# Reshaping a minibinder against a bacterial chemotaxis protein

The target is a bacterial chemotaxis protein, or possibly one domain of it. Its binding site spans a helix and neighboring loops, and the binder is an 80-residue helical miniprotein. All structures and outcomes here are computed predictions, not experimental measurements.

Target sequence: MYSILIADDSWLQRQLISNVLKGNGYELIEAKNGRDAVDRILKEKPDCMILDLLMPDMDGLAVLRFLKEKGLSIPVIVLSADIQNTTRIQCFELGVVDFLNKPAQNDELLKAVQKALQI

Starting binder: DEEFEEEFKYLIKELRKFTDINDFESMIRQIDKAMEKTKSPELRKAVALIVAQEFGKNPGKTMKQLVKAFEKYYERRKKQ

Predicted complex (target, then binder):
Amino acid sequence: MYSILIADDSWLQRQLISNVLKGNGYELIEAKNGRDAVDRILKEKPDCMILDLLMPDMDGLAVLRFLKEKGLSIPVIVLSADIQNTTRIQCFELGVVDFLNKPAQNDELLKAVQKALQI
Amino acid sequence: DEEFEEEFKYLIKELRKFTDINDFESMIRQIDKAMEKTKSPELRKAVALIVAQEFGKNPGKTMKQLVKAFEKYYERRKKQ
């Protein structure tokens, strides 16, 4: 059974993502900010992460830089309201697997997760 | 129960103040804010279900349309 970390400071957004993924047999771990996400990655070692960029304090780009600096190779899917091409390029330079715009359709999210898990 | 109905009514009232907001992220953030102090798991489930349903039908849903969906759900629940 695969575990997926959902890092987003919006409880509603986490619930929307969770409803799609839970119905497809994934185990879910939630983080409400970037620091919580980092702690969960180190402690629970999820199989992939769905990451929001726009979080207070430690934003999603800071989380990605942390992963790169620590040499952690967890697959990351960014799900973001920021549609700027420069942000998208930065994420891929930091090694994300996929970049999705909010709102993601259910099939888009599921396909990105399958891609990240190589299934 | 009475807590669910009171919190749902409060949510609708708060969101009516923001019917000029029509981008997805801002709408989600306003719903989060309006529900900041709620502890009702049932309300959170209902809200998430309604939001998923409405944006599943039309990704371009407006806050005004979303508030109407909340109002319809609230009224139907009261008639049960």
């Amino acid at each position: 059974m695969y575990s997926i970390l959902i890092a987003d400071d919006s409880w509603l957004q986490r619930q929307l993502i969770s409803n799609v993924l839970k119905g497809n047999g994934y185990e879910l771990i939630e983080a409400k900010n970037g620091r919580d996400a980092v702690d969960r990655i180190l402690k629970e070692k999820p199989d992939c992460m769905i990451l929001d960029l726009l979080m207070p304090d430690m934003d999603g780009l800071a989380v990605l830089r942390f992963l790169k600096e620590k040499g952690l190779s967890i697959p990351v899917i960014v799900l973001s309201a920021d549609i700027q091409n420069t942000t998208r390029i930065q994420c891929f330079e930091l090694g994300v697997v996929d970049f999705l715009n909010k709102p993601a359709q259910n099939d888009e999210l599921l396909k990105a997760v399958q891609k990240a898990l190589q299934i | 129960d009475e807590e669910f109905e009171e919190e749902f009514k409060y949510l609708i009232k708060e969101l009516r103040k923001f019917t000029d907001i029509n981008d997805f992220e801002s709408m989600i953030r306003q719903i989060d804010k309006a529900m900041e102090k709620t502890k009702s798991p049932e309300l959170r489930k209902a809200v998430a279900l309604i939001v998923a349903q409405e944006f599943g039908k039309n990704p371009g849903k407006t806050m005004k349309q979303l508030v109407k969906a909340f109002e319809k759900y609230y009224e139907r629940r009261k008639k049960q």

The target's helix presents Trp11, Leu12, Gln15 and Leu16, with Asp9 and Ser10 in the preceding loop and Asp52, Lys102 and Pro103 nearby. The binder meets them with its second and third helices. Each variant is made from, and compared with, the best design so far, called the template.

## Glu25Asp + Asp32Tyr

In the binder's second helix, Glu25 forms a salt bridge with target Lys102, rests against Ala81 and lies near the like-charged Asp52. Binder Asp32 hydrogen-bonds to target Ser10, Trp11 and the Leu12 backbone. With both replacements, the binder ends up with far worse predicted binding.

No reliable arrangement emerges for the complex. Shortening residue 25 may strain the salt bridge, and tyrosine may crowd a polar site, but their effects cannot be separated.

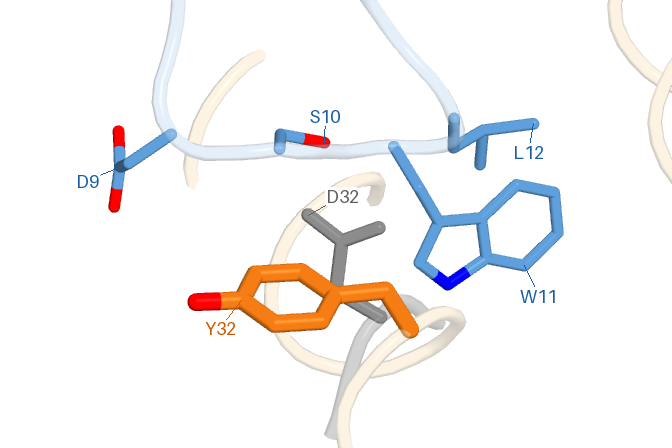
Asp32Tyr, with the old side chain in gray, the new in orange, and target Asp9, Ser10, Trp11 and Leu12 in blue. Throughout, dashed lines are the polar contacts of just the one model drawn; the discussion ignores those that don't recur across predictions.

## Ile31Met + Asp32Asn

Binder Ile31 lies against target Leu12, beside the hydrogen bonds of binder Asp32. This variant is predicted to bind far less avidly than the template.

Met31 still meets target Leu12. Asn32 bonds to target Trp11 and the Leu12 backbone, but no longer to Ser10. Losing that bond and the negative charge may be costly, though methionine could contribute.

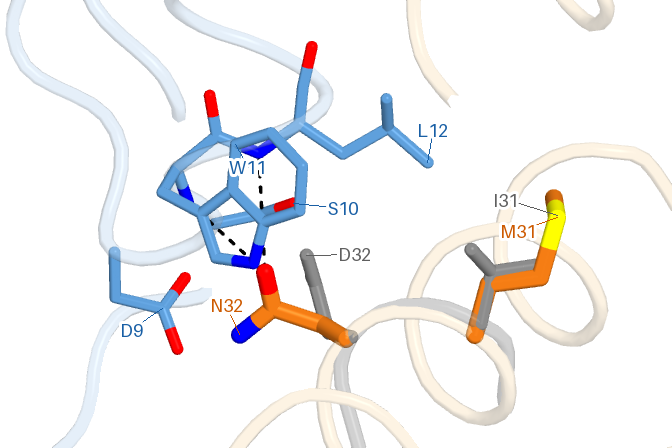
Asp32Asn and Ile31Met beside target Asp9, Ser10, Trp11 and Leu12.

## Phe24Tyr + Gly56Asn

Binder Phe24, in the second helix, leans on target Lys102 and Pro103, while Gly56, in the third, has no lasting target contact. The new complex is likely tighter, and this variant becomes the template.

Tyr24 keeps the ring's contacts and adds a hydrogen bond to target Gln13, while Asn56 just grazes target Asn106. The added hydroxyl is a plausible reason, but either replacement could be responsible.

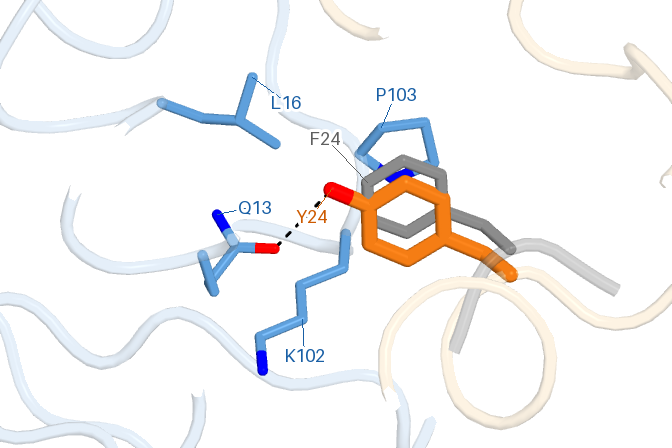
Phe24Tyr among target Gln13, Leu16, Lys102 and Pro103.

## Tyr24Met + Asn56His

Binder Tyr24 spans target Gln13, Lys102 and Pro103, and binder Asn56 brushes target Asn106. Bearing these replacements, the binder is expected to bind far less strongly.

Met24 retains only the contact with target Pro103, and His56 finds no regular partner. A flexible chain may substitute poorly for a flat ring, although the histidine may also matter.

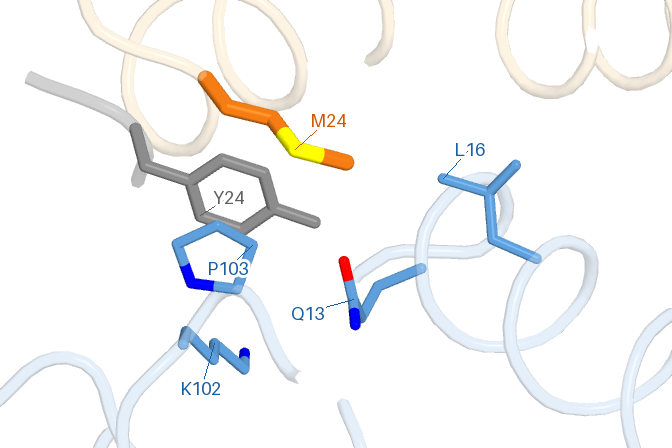
Tyr24Met among target Gln13, Leu16, Lys102 and Pro103.

## Ala48Pro

Ala48, in the binder's third helix, touches target Gln15. Taken on its own, Ala48Pro appears to favor binding in the prediction, and it is carried forward.

Pro48 nestles against target Trp11 and Leu12 as well as Gln15. Binder Asp32 meanwhile trades its contacts with the target's Trp11 side chain for a bond to that residue's backbone. Proline often disrupts helices, but here its compact ring seems to fill out a hydrophobic patch.

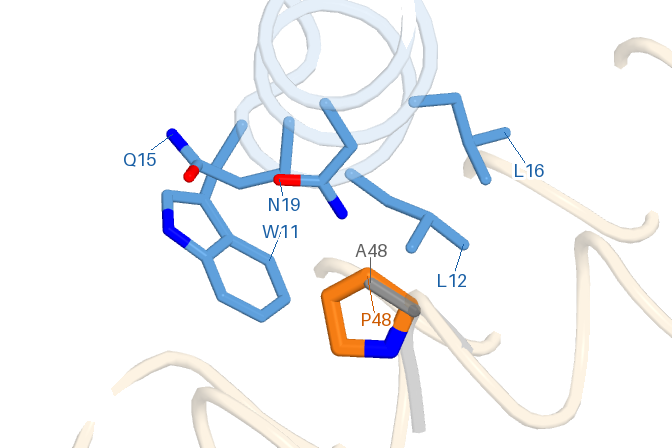
Ala48Pro facing target Trp11, Leu12, Gln15, Leu16 and Asn19.

## Asp32Phe

Binder Asp32 now hydrogen-bonds to target Ser10 and the backbone of Trp11 and Leu12. With phenylalanine there, predicted binding ends up far worse.

The binder can no longer be placed with any certainty. Backbone NH groups at the start of a helix need hydrogen-bond acceptors, and a bulky hydrocarbon ring would probably cover them without satisfying them.

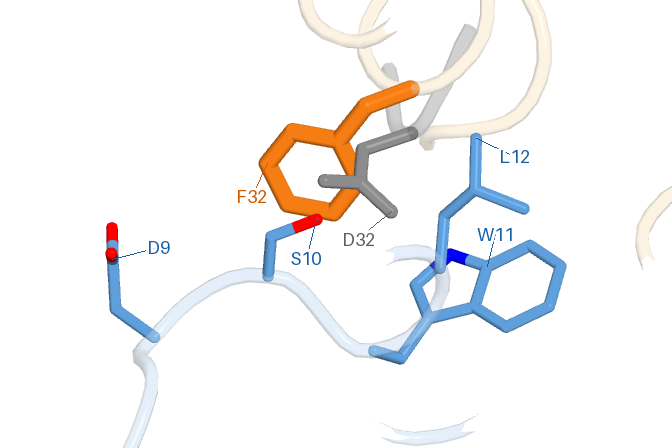
Asp32Phe beside target Asp9, Ser10, Trp11 and Leu12.

## Asp32Asn

This replacement keeps the size of binder Asp32 but removes the charge facing target Ser10, Trp11 and Leu12. The binder is expected to bind less avidly than the template.

Asn32 preserves the backbone hydrogen bonds but loses the bond to target Ser10, and a salt bridge gained between binder Arg29 and target Asp52 does not make up the difference. Aspartate's charge probably also suits the partially positive start of the target helix.

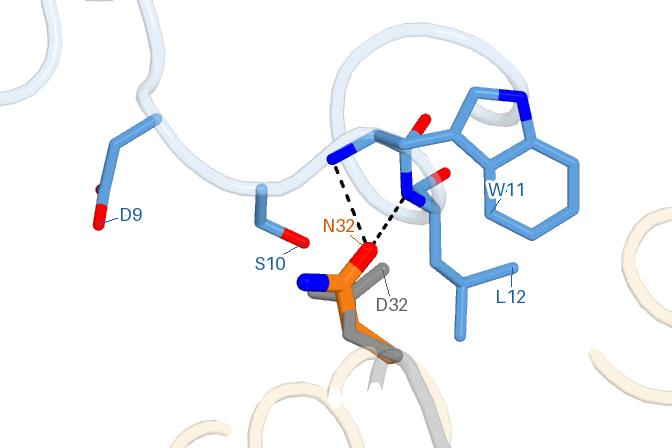
Asp32Asn beside target Asp9, Ser10, Trp11 and Leu12.

## Asp32Gly

Glycine removes the side chain through which binder Asp32 holds target Ser10 and the adjoining backbone. The modelled complex is likely far looser than the template's.

Gly32 only skims target Trp11 and Leu12, although binder Ile28 gains contact with target Gln13. Since glycine cannot crowd the site, the missing hydrogen bonds are the likelier cause, perhaps along with a less stable binder helix.

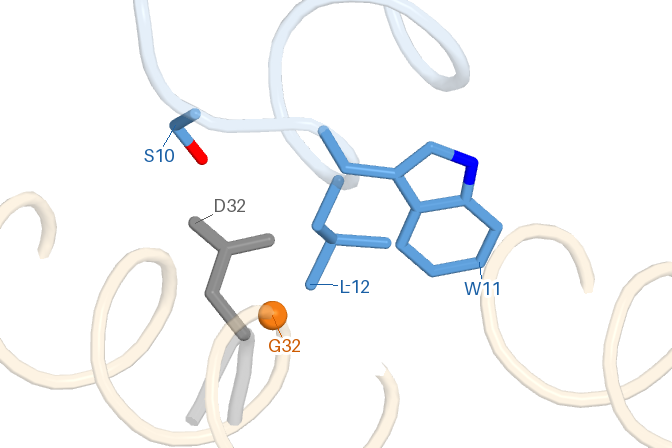
Asp32Gly beside target Ser10, Trp11 and Leu12.

## Leu66Ile + Lys78Leu

Leu66 and Lys78 sit in the binder's fourth helix, without sustained target contact. Bearing both replacements, the binder has essentially unchanged predicted strength, and the template stays.

Neither new residue engages the target, which probably explains the indifference.

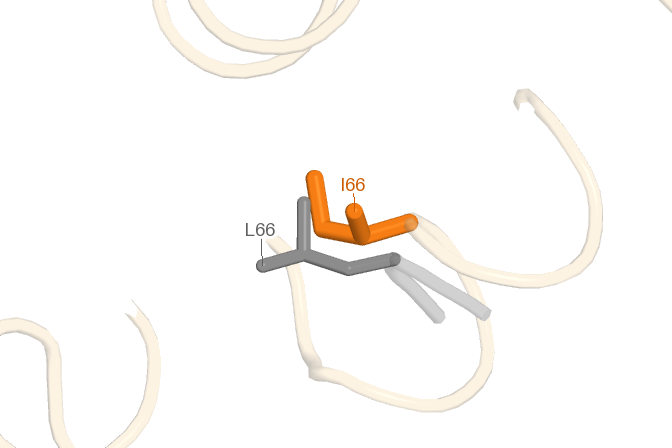
Leu66Ile, with no target residue close enough to draw.

## Arg29Asn + Pro59Leu

Binder Arg29, in the second helix, forms a salt bridge with target Asp9 and bonds to the Leu54 backbone. Pro59, in a binder loop, lightly touches target Gln105. Taken together, the replacements appear to disfavor predicted binding heavily.

Neither new residue keeps hold of the target, the binder shifts, and its Glu25 loses the salt bridge to target Lys102. Asparagine lacks arginine's reach and charge, while losing proline may loosen the loop. Either could underlie the shift.

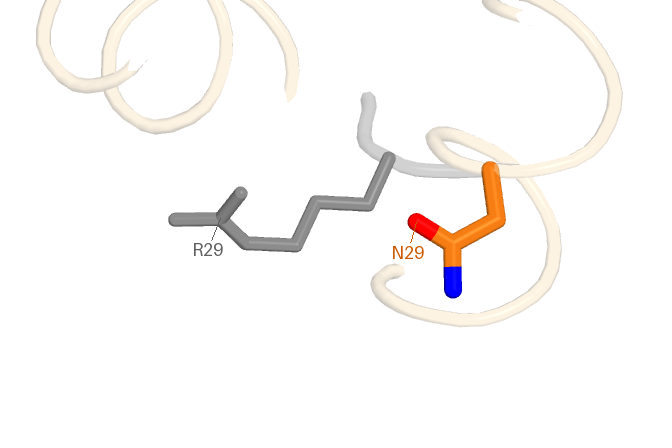
Arg29Asn, with the old binder overlaid on the new placement and no target residue close enough to draw.

## Arg44Lys + Ala52Gly

In the binder's third helix, Arg44 lies against target Trp11 and Ala52 just reaches target Leu16. With this pair, the binder ends up with better predicted binding, and the variant becomes the template.

Lys44 and Gly52 make much the same contacts as their predecessors. Farther along, binder Phe55 now meets target Pro103, and binder Asn56 settles against target Asn106 and bonds to its backbone. The helix may seat more closely, though neither replacement can be credited alone.

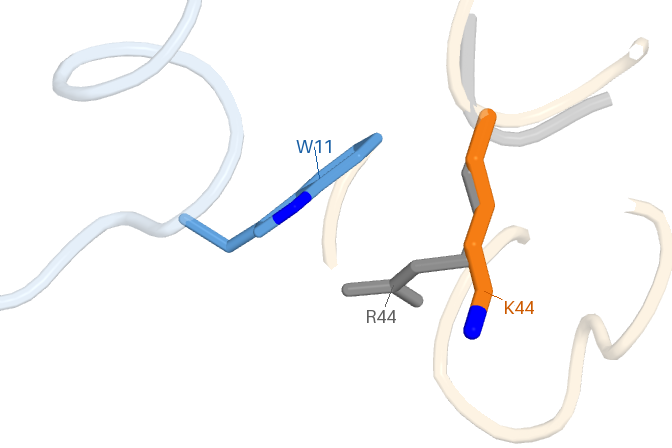
Arg44Lys beside target Trp11.

## Tyr24His + Lys44Leu

Binder Tyr24 bonds to target Gln13 and covers Lys102 and Pro103, while binder Lys44 flanks target Trp11. This variant is predicted to bind about as avidly as the template, which is retained.

His24 keeps the contacts with target Lys102 and Pro103 without the Gln13 bond, and Leu44 still meets target Trp11. The ring may matter more than the hydroxyl, unless leucine is offsetting a loss.

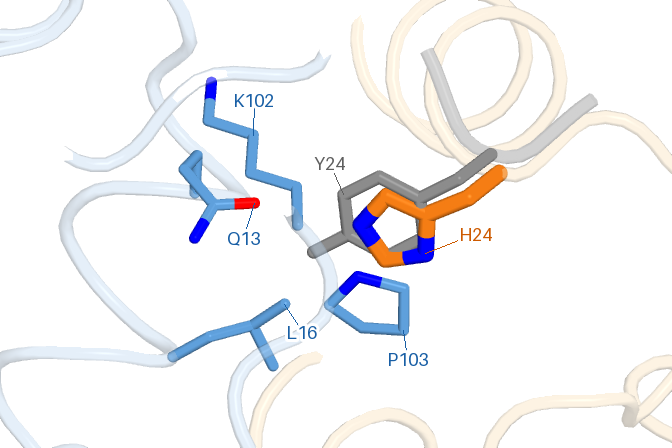
Tyr24His among target Gln13, Leu16, Lys102 and Pro103.

## Tyr24Lys

Here binder Tyr24 alone changes, at its seat among target Gln13, Lys102 and Pro103. The computed complex is likely looser than the template's.

Lys24 touches only target Pro103. Binder Glu25 and Phe55 lose their packing against the target, and binder Asn56 its bond to target Asn106. Like methionine, lysine lacks the ring that seems to steady this region, and target Lys102 may repel its charge.

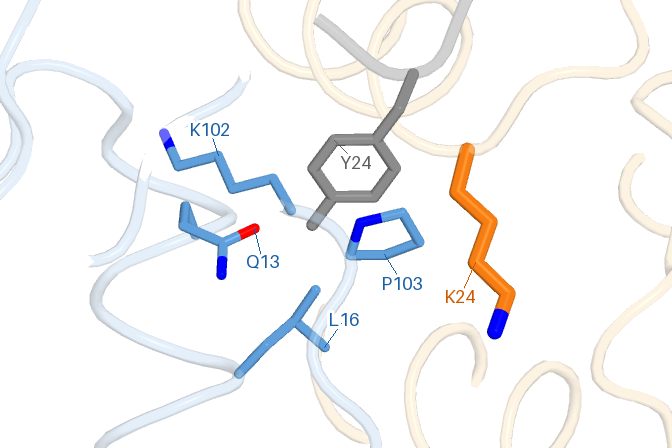
Tyr24Lys among target Gln13, Leu16, Lys102 and Pro103.

## Lys9Ala + Arg16Lys

Lys9 and Arg16 belong to the binder's first helix and have no regular partners on the target. Together, the replacements appear neutral for predicted binding and are not kept.

The new side chains also stay out of the interface, so they presumably have little to influence.

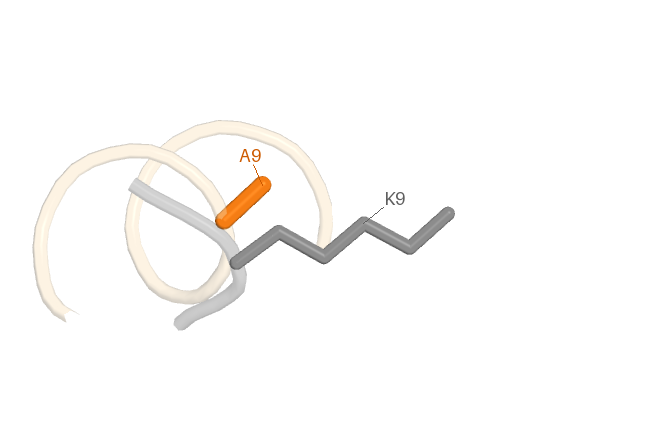
Lys9Ala, with no target residue close enough to draw.

## Ile28Tyr + Leu49Ser

Binder Ile28, in the second helix, presses on target Leu12, and binder Leu49, in the third, grazes target Asn19. With these replacements, predicted binding ends up far worse.

Tyr28 reaches target Leu12 and Leu16, while Ser49 falls out of contact. Binder Tyr24 loses its bond to target Gln13, and binder Asn56 its hold on target Asn106. The larger ring may wedge the surfaces apart, or serine may weaken the binder's helix.

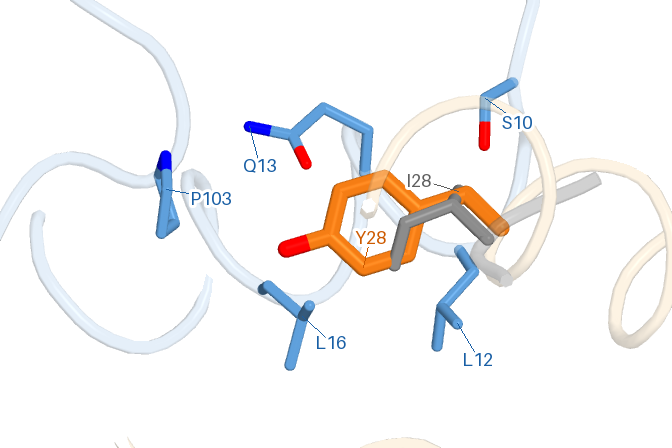
Ile28Tyr among target Ser10, Leu12, Gln13, Leu16 and Pro103.

## Val47Ile

Val47, in the binder's third helix, has only a glancing contact with target Leu12. The variant is expected to bind about as avidly as the template and is not carried forward.

Ile47 makes no lasting contact. Binder Leu49 gains packing against target Asn19 while binder Val51 loses it against target Leu12, and these changes may cancel.

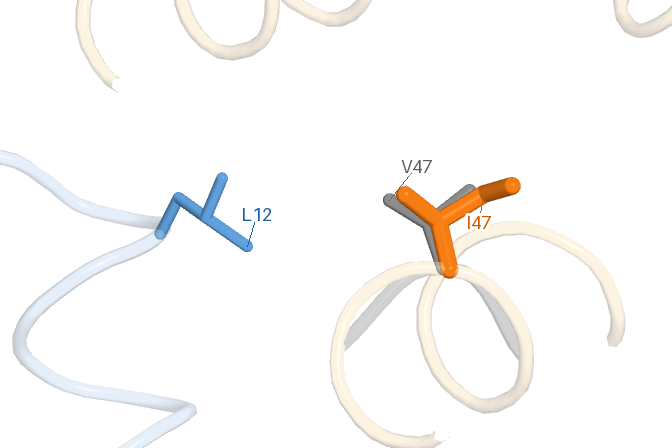
Val47Ile near target Leu12.

## Asp20Gly + Phe55Tyr

Asp20 lies in a binder loop outside the interface, and binder Phe55 rests on target Pro103. The predicted complex is likely no different in tightness, so the template stands.

Gly20 remains uninvolved. Tyr55 keeps the contact with target Pro103 and bonds through its backbone to Gln105, which suggests that either ring serves and the hydroxyl adds little.

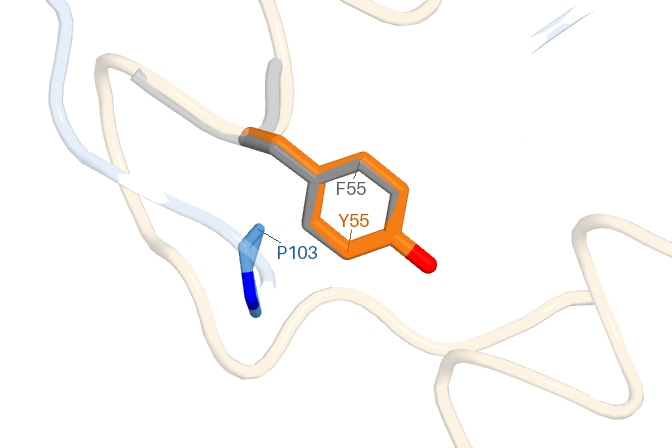
Phe55Tyr against target Pro103.

## The resulting design

The best design carries Phe24Tyr + Arg44Lys + Ala48Pro + Ala52Gly + Gly56Asn. It is predicted to bind far better than the starting binder, and its interface is modelled with confidence.

Final binder: DEEFEEEFKYLIKELRKFTDINDYESMIRQIDKAMEKTKSPELKKAVPLIVGQEFNKNPGKTMKQLVKAFEKYYERRKKQ

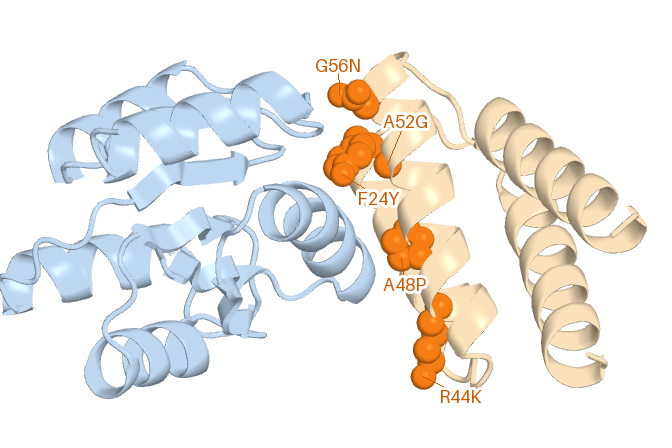
The final complex, with the target in pale blue, the binder in pale orange and side chains that differ from the start as orange spheres.

## What this target wants from a binder

The predictions most clearly favor aspartate at binder position 32, accepting hydrogen bonds from target Ser10 and the start of the adjoining helix. Even asparagine falls short, and phenylalanine and glycine fare far worse.

Around target Trp11, Leu12 and Leu16, they favor nonpolar packing from binder Ile28, Ile31, Met35, Pro48 and Val51, with proline the only gain shown in isolation. Binder position 44 appears to accept lysine or leucine.

Near target Pro103, they favor rings: tyrosine or histidine at binder position 24, and phenylalanine or tyrosine at 55. The best design also sets Asn56 and Pro59 against this part of the target, and pairs binder Glu25 with target Lys102 and binder Arg29 with target Asp9.

The predictions argue against lysine at binder position 24. Less certainly, because these replacements come in pairs, they also discourage methionine there, shorter side chains at 25 and 29, and a bulky ring at 28. The replacements tried outside the interface bring no predicted benefit.